# Nanobody design against TrbI

The target was TrbI, a type-F conjugative transfer system protein from Enterobacteriaceae.

Target sequence: MATFILVSQLVMTMAGWGYLKVTTPEIVVFDMKGTIDLFKEQSARQSLDEEKAQRLTRRFNTALTDSLGDWQSSHNAILLVKPAVISEQTDITQEIRADIARRMQEGQ

Starting nanobody, numbered sequentially along the chain: QVQLVESGGGLAQAGGSLRLSCAASGRTLSDYVIAWFRQPPGKEREFVAAGSWSEGYTYYADSVKGRFTISRDNAKNTVYLQMNSLKPEDTAVYYCAATLILFPADEDDFEYWGQGTQVTVSS

Predicted structure:
């Protein structure tokens, strides 16, 4: 009798723990402003004609949106922008910037 | 005024490895995005790998991710492409290219190009 009750408590505890682990979102931060500013700065580095600049801007906006969306779909996560967060959160900025760059190259 | 020279190409067996080098002269590569492209026989040139050392990231085409690694030696002003687990599909002329654009989208965004080095992978 006592053994059955103890085992039942352990199973329910482990099930509850597993449920919380799967359903608890991770909090990550992304430097949105810094990333957009970095993209804007590239025109100053190299004179781009207006048509090329518009094309790159559209691709960048799509790549940014898709990268963040796919990251959130792959992870149970709450994504916060950096100015809204005091430190000590996982920062995904470098991973997202690399993915944006990849998407821009592969979008053809 | 940047000149790029590729080297390290040649013949390899499937499953083997090669390391390509892209040596730069004229200016340091620290502000540049450096990319490797390849042109397989009878096909259009395609993106392989790139790195931005000012921003600290690298990225790869899906077809080479996990097998190829891009790296840099600042002292030699040289970028490397380590190619492991080579496949016959990797047979191509490999080109090194450089740009100041931080998020380039296509070949037109790259200002400087090397002359290319042939890589042949036999089965």

All structures and effects described here were computed, and none was measured in an experiment.

Round 1. Swapping the binder's Asp109 to Met, in CDR3, left predicted affinity about the same. The aspartate had formed salt bridges with the target's Lys52 and Arg55, whereas methionine lay against target Leu56. The binder's Asp108 picked up a salt bridge to Lys52, which may have compensated, although some packing was lost elsewhere. The starting sequence remained the working design.

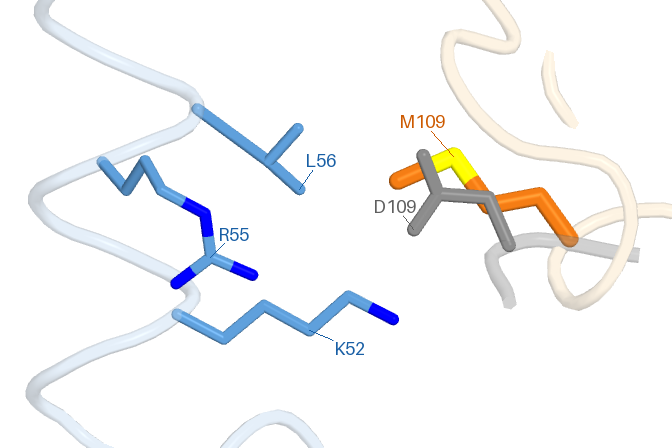
Asp109 to Met near target Lys52, Arg55 and Leu56, with the old side chain in gray, the new one in orange and target residues in blue. Throughout, dashed lines are the polar contacts of just the one model drawn; the description keeps to bonds found in a majority of the models.

Round 2. With Leu100 to Arg and Pro104 to Ala, both in CDR3, the nanobody was far less likely to bind, by the model. Leu100 had made a backbone hydrogen bond to target Arg45, and Pro104 had only grazed the target. The variant could not be placed reliably and was dropped. Charge repulsion from Arg45 or a loosened loop could have been responsible, but the swaps were not tested separately.

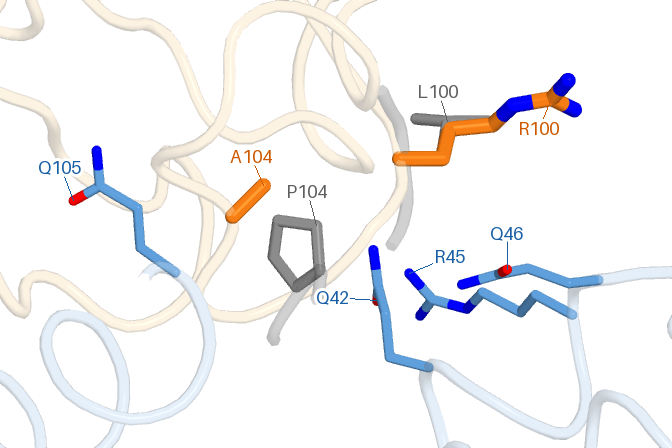
Leu100 to Arg and Pro104 to Ala, with target Gln42, Arg45, Gln46 and Gln105.

Round 3. Leu102 to Tyr, in CDR3, was predicted to strengthen binding. Leucine had rested against the target's Leu38 and Arg45, with a backbone hydrogen bond to Gln42. Tyrosine kept that bond, lay against Leu38, Glu41 and Gln42, and added a hydrogen bond to Glu41. A ring tipped with a hydroxyl seemed to suit this partly greasy, partly charged helical surface. The variant became the working design.

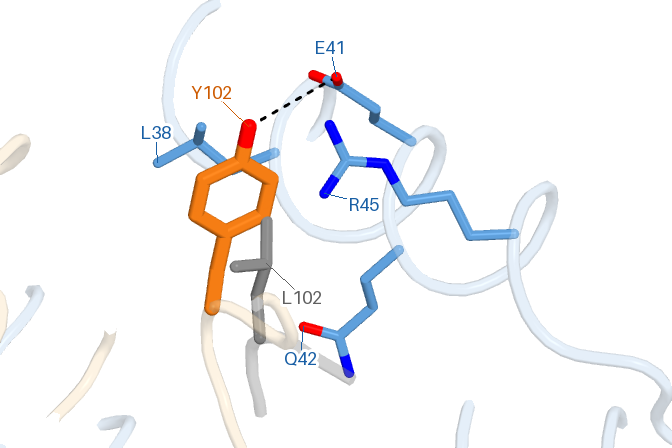
Leu102 to Tyr, with target Leu38, Glu41, Gln42 and Arg45.

Round 4. Thr58 to Ser in CDR2, combined with Tyr102 to Arg, was expected to give a weaker binder. Either residue at 58 only brushed target Ala98. Arginine kept the backbone bond to target Gln42, but lost the tyrosine's packing and its bond to Glu41, and brought a positive charge close to target Arg45. That made it the likelier cause, though it was not isolated. Neither swap was kept.

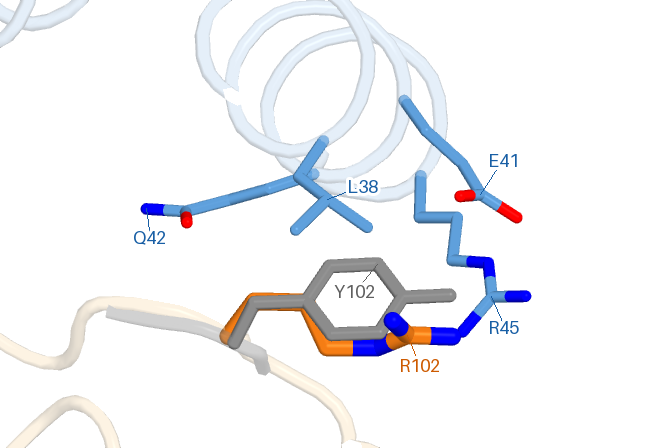
Tyr102 to Arg, with target Leu38, Glu41, Gln42 and Arg45.

Round 5. Predicted affinity decreased sharply with Phe103 to Leu, in CDR3. The phenylalanine had nestled among the target's Leu38, Phe39, Phe60, Arg97, Ile100 and Ala101, with its backbone bonded to Gln42. With leucine, no dependable arrangement of the complex emerged. The smaller side chain probably could not fill this largely hydrophobic pocket, and Phe103 stayed.

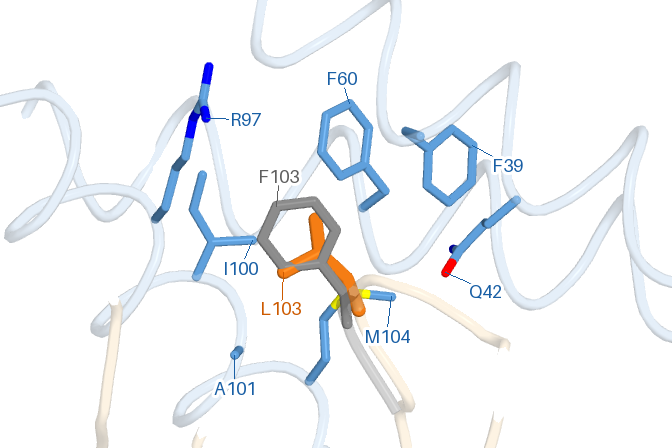
Phe103 to Leu, with target residues including Phe39, Phe60, Ile100 and Ala101.

Round 6. Glu55 to Lys in CDR2, together with Leu100 to Val, made little difference to predicted binding. Lysine still touched target Leu38 but gave up the glutamate's salt bridge to Arg97. Valine lost the backbone bond to target Arg45 and hardly reached that residue. Neither interaction appeared essential, and the working design was unchanged.

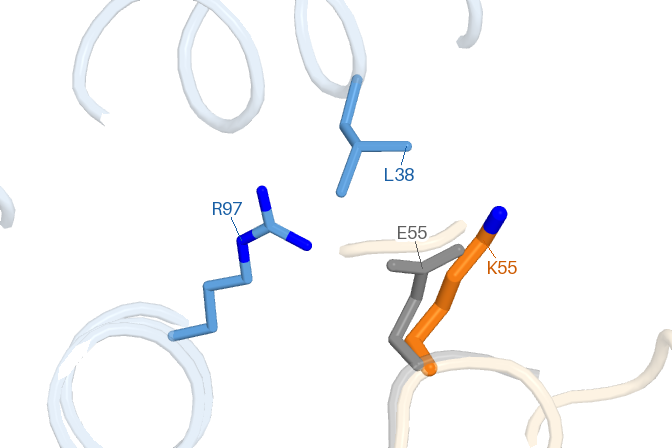
Glu55 to Lys, with target Leu38 and Arg97.

Round 7. A variant carrying Glu55 to Leu and Leu100 to Asn was predicted to bind more tightly. Leu55 also gave up the salt bridge to target Arg97, but offered a nonpolar partner to Leu38. Asn100 retained the backbone bond to target Arg45. The better hydrophobic match may have helped, though the gain could not be assigned to either swap. Both entered the working design.

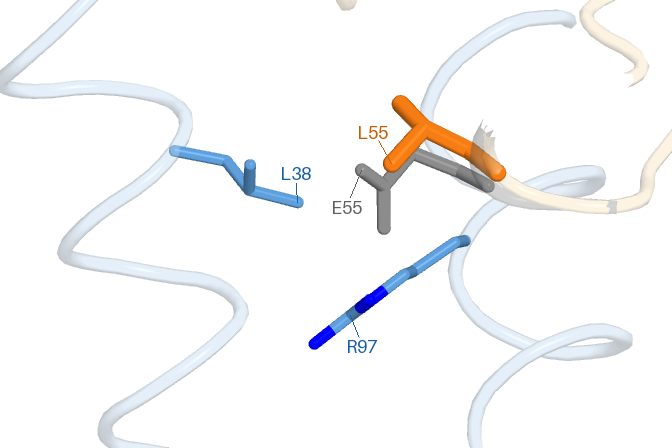
Glu55 to Leu, with target Leu38 and Arg97.

Round 8. Ile101 to Leu, in CDR3, had no appreciable effect on predicted affinity. Both side chains lay against the target's Gln42 and Gln46, although the binder's Phe103 lost its packing with Gln42. The position seemed indifferent to where the side chain branched, and isoleucine was retained.

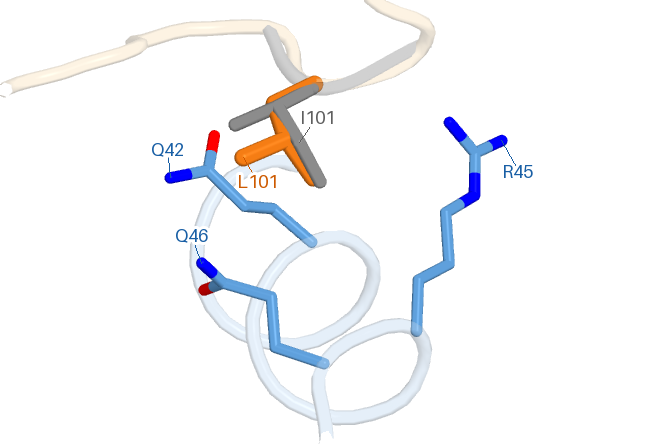
Ile101 to Leu, with target Gln42, Arg45 and Gln46.

Round 9. After Asp106 to Asn, in CDR3, the nanobody was expected to bind about as well as before. In the working design, the aspartate only skimmed the target's Lys52 and Gln105, and asparagine skimmed just Gln105. The charge was evidently contributing little. The swap was not adopted.

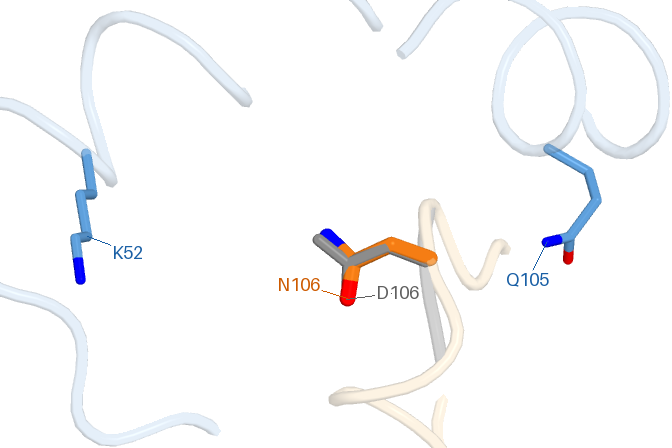
Asp106 to Asn, with target Lys52 and Gln105.

Round 10. Tyr102 to Pro, paired with Pro104 to Ser, was predicted to weaken binding greatly. By now Tyr102 lay against the target's Leu38, Glu41 and Arg45 and hydrogen-bonded to Glu41 and Arg45, with its backbone still bonded to Gln42. Pro104 made only glancing contact. The variant had no trustworthy bound structure and was discarded. Proline lacks both the hydroxyl and a backbone NH, and moving it along the loop may also have distorted CDR3.

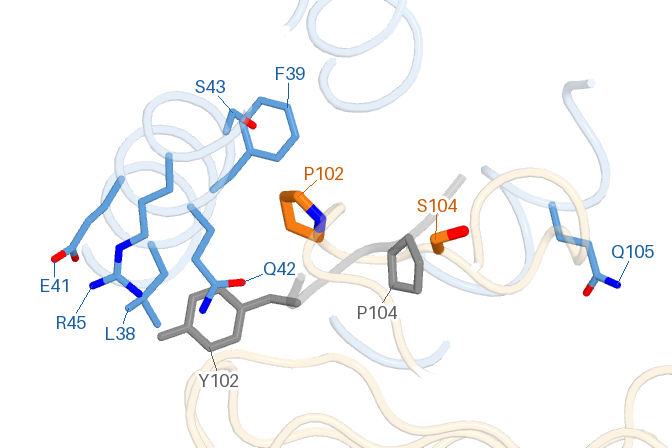
Tyr102 to Pro and Pro104 to Ser, with target residues including Leu38, Glu41, Gln42 and Arg45.

Round 11. With Tyr59 to Phe in CDR2 and Tyr102 to Trp, the design was predicted to bind much more weakly. The ring at 59 shifted from the target's Ala101 and Arg102 to its Arg102, Gln105 and Glu106. Tryptophan kept the contact with target Leu38 and the backbone bond to Gln42, but lost the hydrogen bonds to Glu41 and Arg45. The binder's Leu55 and Tyr57 also lost packing. Aromatic character alone apparently did not suffice at one or both positions, and both tyrosines stayed.

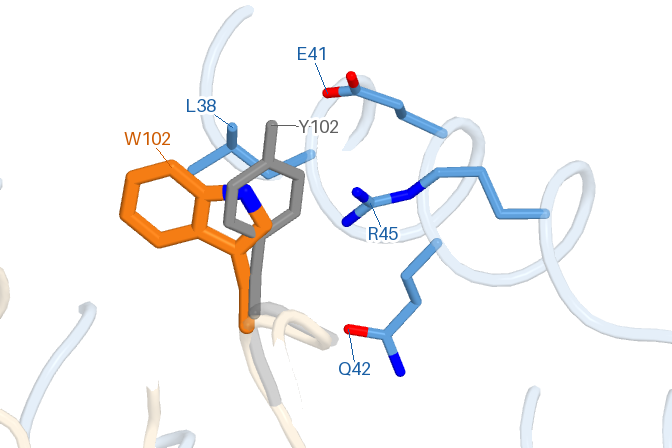
Tyr102 to Trp, with target Leu38, Glu41, Gln42 and Arg45.

Round 12. Tyr102 to Ile caused a large decrease in predicted affinity. Isoleucine touched the target's Leu38 and Gln42 and kept the backbone bond, but could not hydrogen-bond to Glu41 or Arg45 through its side chain. The binder's Phe103 also lost packing with Leu38 and Gln42, so the branched residue may have unsettled its neighbor. The swap was rejected.

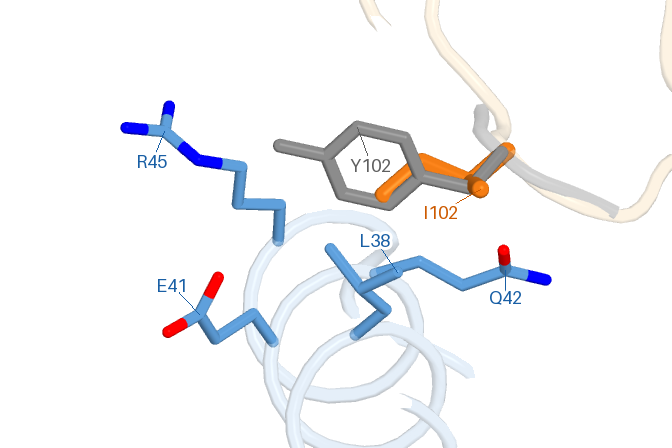
Tyr102 to Ile, with target Leu38, Glu41, Gln42 and Arg45.

Round 13. Asp106 to Gln left the nanobody about as likely to bind, by the model. Like asparagine, glutamine made only a faint contact with target Gln105. Elsewhere, the binder's Asp62 gained a backbone bond to target Glu106 and its Ala105 met target Met104, without evident benefit. The working design kept Asp106.

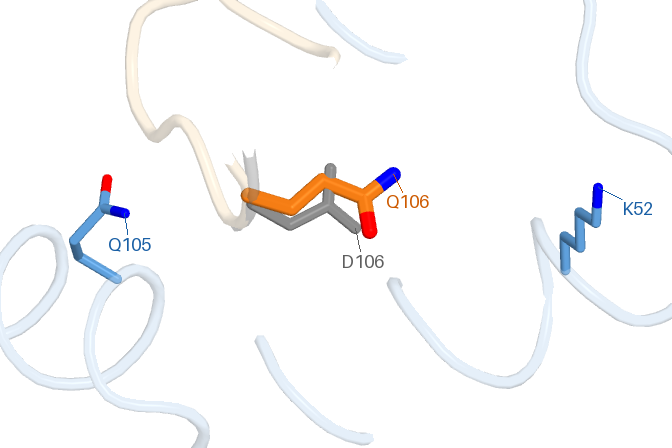
Asp106 to Gln, with target Lys52 and Gln105.

Round 14. Predicted binding held roughly steady with Ile101 to Tyr. The larger ring lay against the same target residues, Gln42 and Gln46. The binder's Asp106 gained salt bridges to target Arg55 and Arg59, while Phe103 lost packing with Gln42. Position 101 appeared to have room for extra bulk without rewarding it, and the swap was not kept.

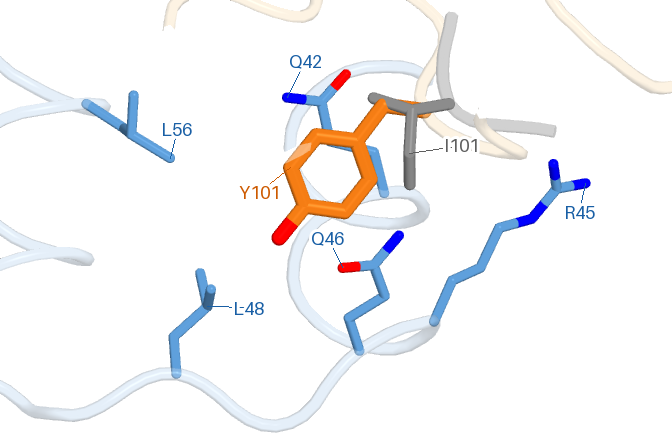
Ile101 to Tyr, with target residues including Gln42, Arg45 and Gln46.

Round 15. Tyr102 to Glu and Ala105 to Lys, both in CDR3, were expected to make a far weaker binder. The tyrosine's ring and hydroxyl were removed, while the alanine had only lightly touched the target around Leu56 and Arg59. The model could not settle on a bound position. Glutamate near target Glu41 and lysine near target Arg59 could each have been repelled. The pair was dropped.

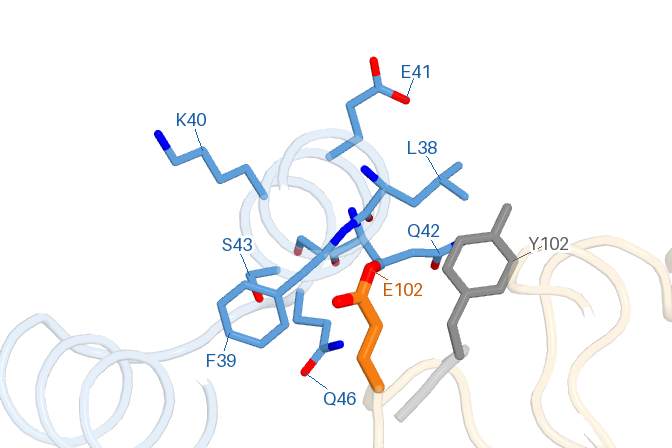
Tyr102 to Glu, with target residues including Leu38, Glu41 and Gln42.

Round 16. Tyr59 to Arg was predicted to weaken binding. Arginine kept the tyrosine's contacts with the target's Ala101 and Arg102 and added a hydrogen bond to its Gln105, so the contacts did not explain the decline. A positive charge beside target Arg102 was one possible cost. Tyr59 was retained.

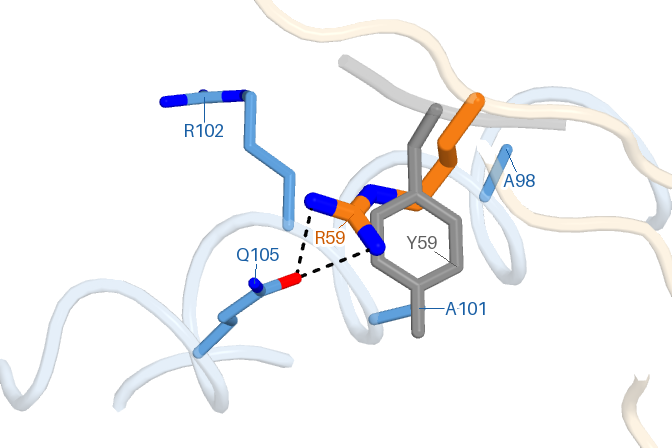
Tyr59 to Arg, with target Ala98, Ala101, Arg102 and Gln105.

Round 17. Tyr102 to Leu, restoring the starting residue, decreased predicted affinity. Leucine touched only target Leu38, losing the hydrogen bonds to Glu41, Gln42 and Arg45, and the binder's CDR2 contacts rearranged. This agreed with round 3 and suggested that the tyrosine's polar contacts mattered. It stayed in the working design.

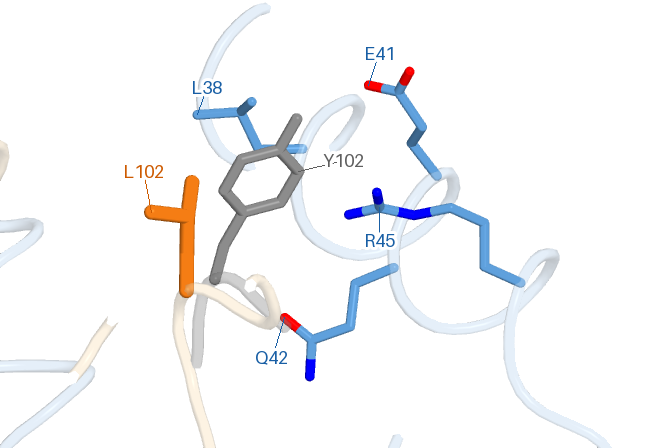
Tyr102 to Leu, with target Leu38, Glu41, Gln42 and Arg45.

Round 18. With Leu29 to Ile, in CDR1, predicted affinity increased. Neither residue made lasting contact with the target, and the only gain was a backbone hydrogen bond from the binder's framework Asp62 to target Glu106. That bond had also appeared in round 13 without benefit, so the contacts gave no clear explanation. An indirect effect on loop shape was possible. The swap joined the working design.

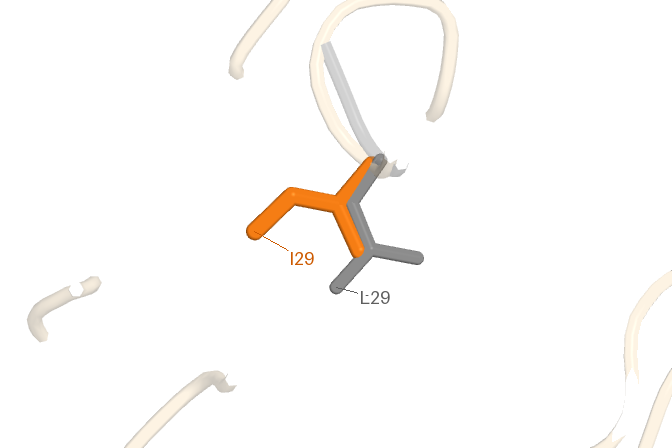
Leu29 to Ile, with no target residue near enough to be drawn.

Round 19. The combination of Leu55 to Asp and Ala105 to Gln was predicted to bind far more weakly. Aspartate traded the contact with target Leu38 and a backbone bond to Gln94 for a salt bridge to Arg97. Glutamine, where alanine had scarcely touched, lay against target Leu56 and Arg59 and formed hydrogen bonds with the target's Arg59, Gln105 and Glu106. However, the binder's Phe103 lost contact with Leu38, and its Asp106 came close to the like-charged target Glu106. The new polar contacts apparently could not offset these changes, and neither swap was kept.

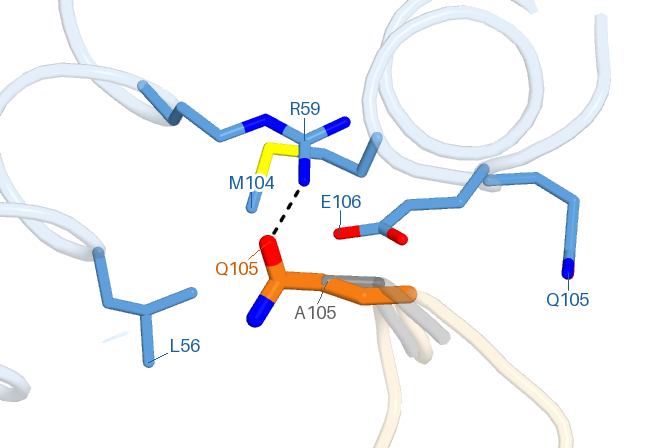
Ala105 to Gln, with target Leu56, Arg59, Met104, Gln105 and Glu106.

The best design overall came from round 18 and carried Leu29 to Ile, Glu55 to Leu, Leu100 to Asn and Leu102 to Tyr. It was predicted to bind much more tightly than the starting nanobody, with moderate confidence in the modelled interface.

Final sequence: QVQLVESGGGLAQAGGSLRLSCAASGRTISDYVIAWFRQPPGKEREFVAAGSWSLGYTYYADSVKGRFTISRDNAKNTVYLQMNSLKPEDTAVYYCAATNIYFPADEDDFEYWGQGTQVTVSS

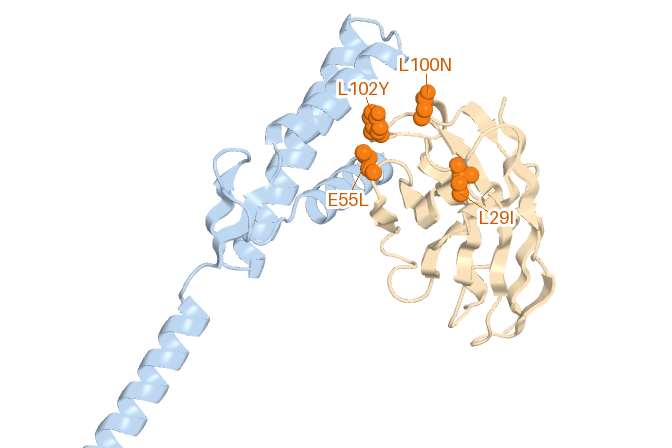
The whole final complex, with the target in pale blue, the binder in pale orange and side chains that differ from the start as orange spheres.

The predictions favored an interface centered on the binder's positions 102 and 103. Position 103 called for a large hydrophobic ring in the pocket formed by the target's Leu38, Phe39, Phe60, Ile100 and Ala101. Position 102 did best with tyrosine, which covered target Leu38 while hydrogen-bonding to Glu41 and Arg45. The backbones of both residues bonded to target Gln42.

Around this core, the predictions favored the binder's Tyr59 against target Ala101 and Arg102, Leu55 against target Leu38 in combination with Asn100, and Ile29 away from the interface. The binder's positions 101, 106 and 109 tolerated the swaps tried, and extra salt bridges did not reliably help. The changes to avoid were shrinking Phe103, replacing Tyr102 and putting arginine at 59. Replacing Pro104 or enlarging Ala105 also looked risky, although these were only tested alongside other swaps.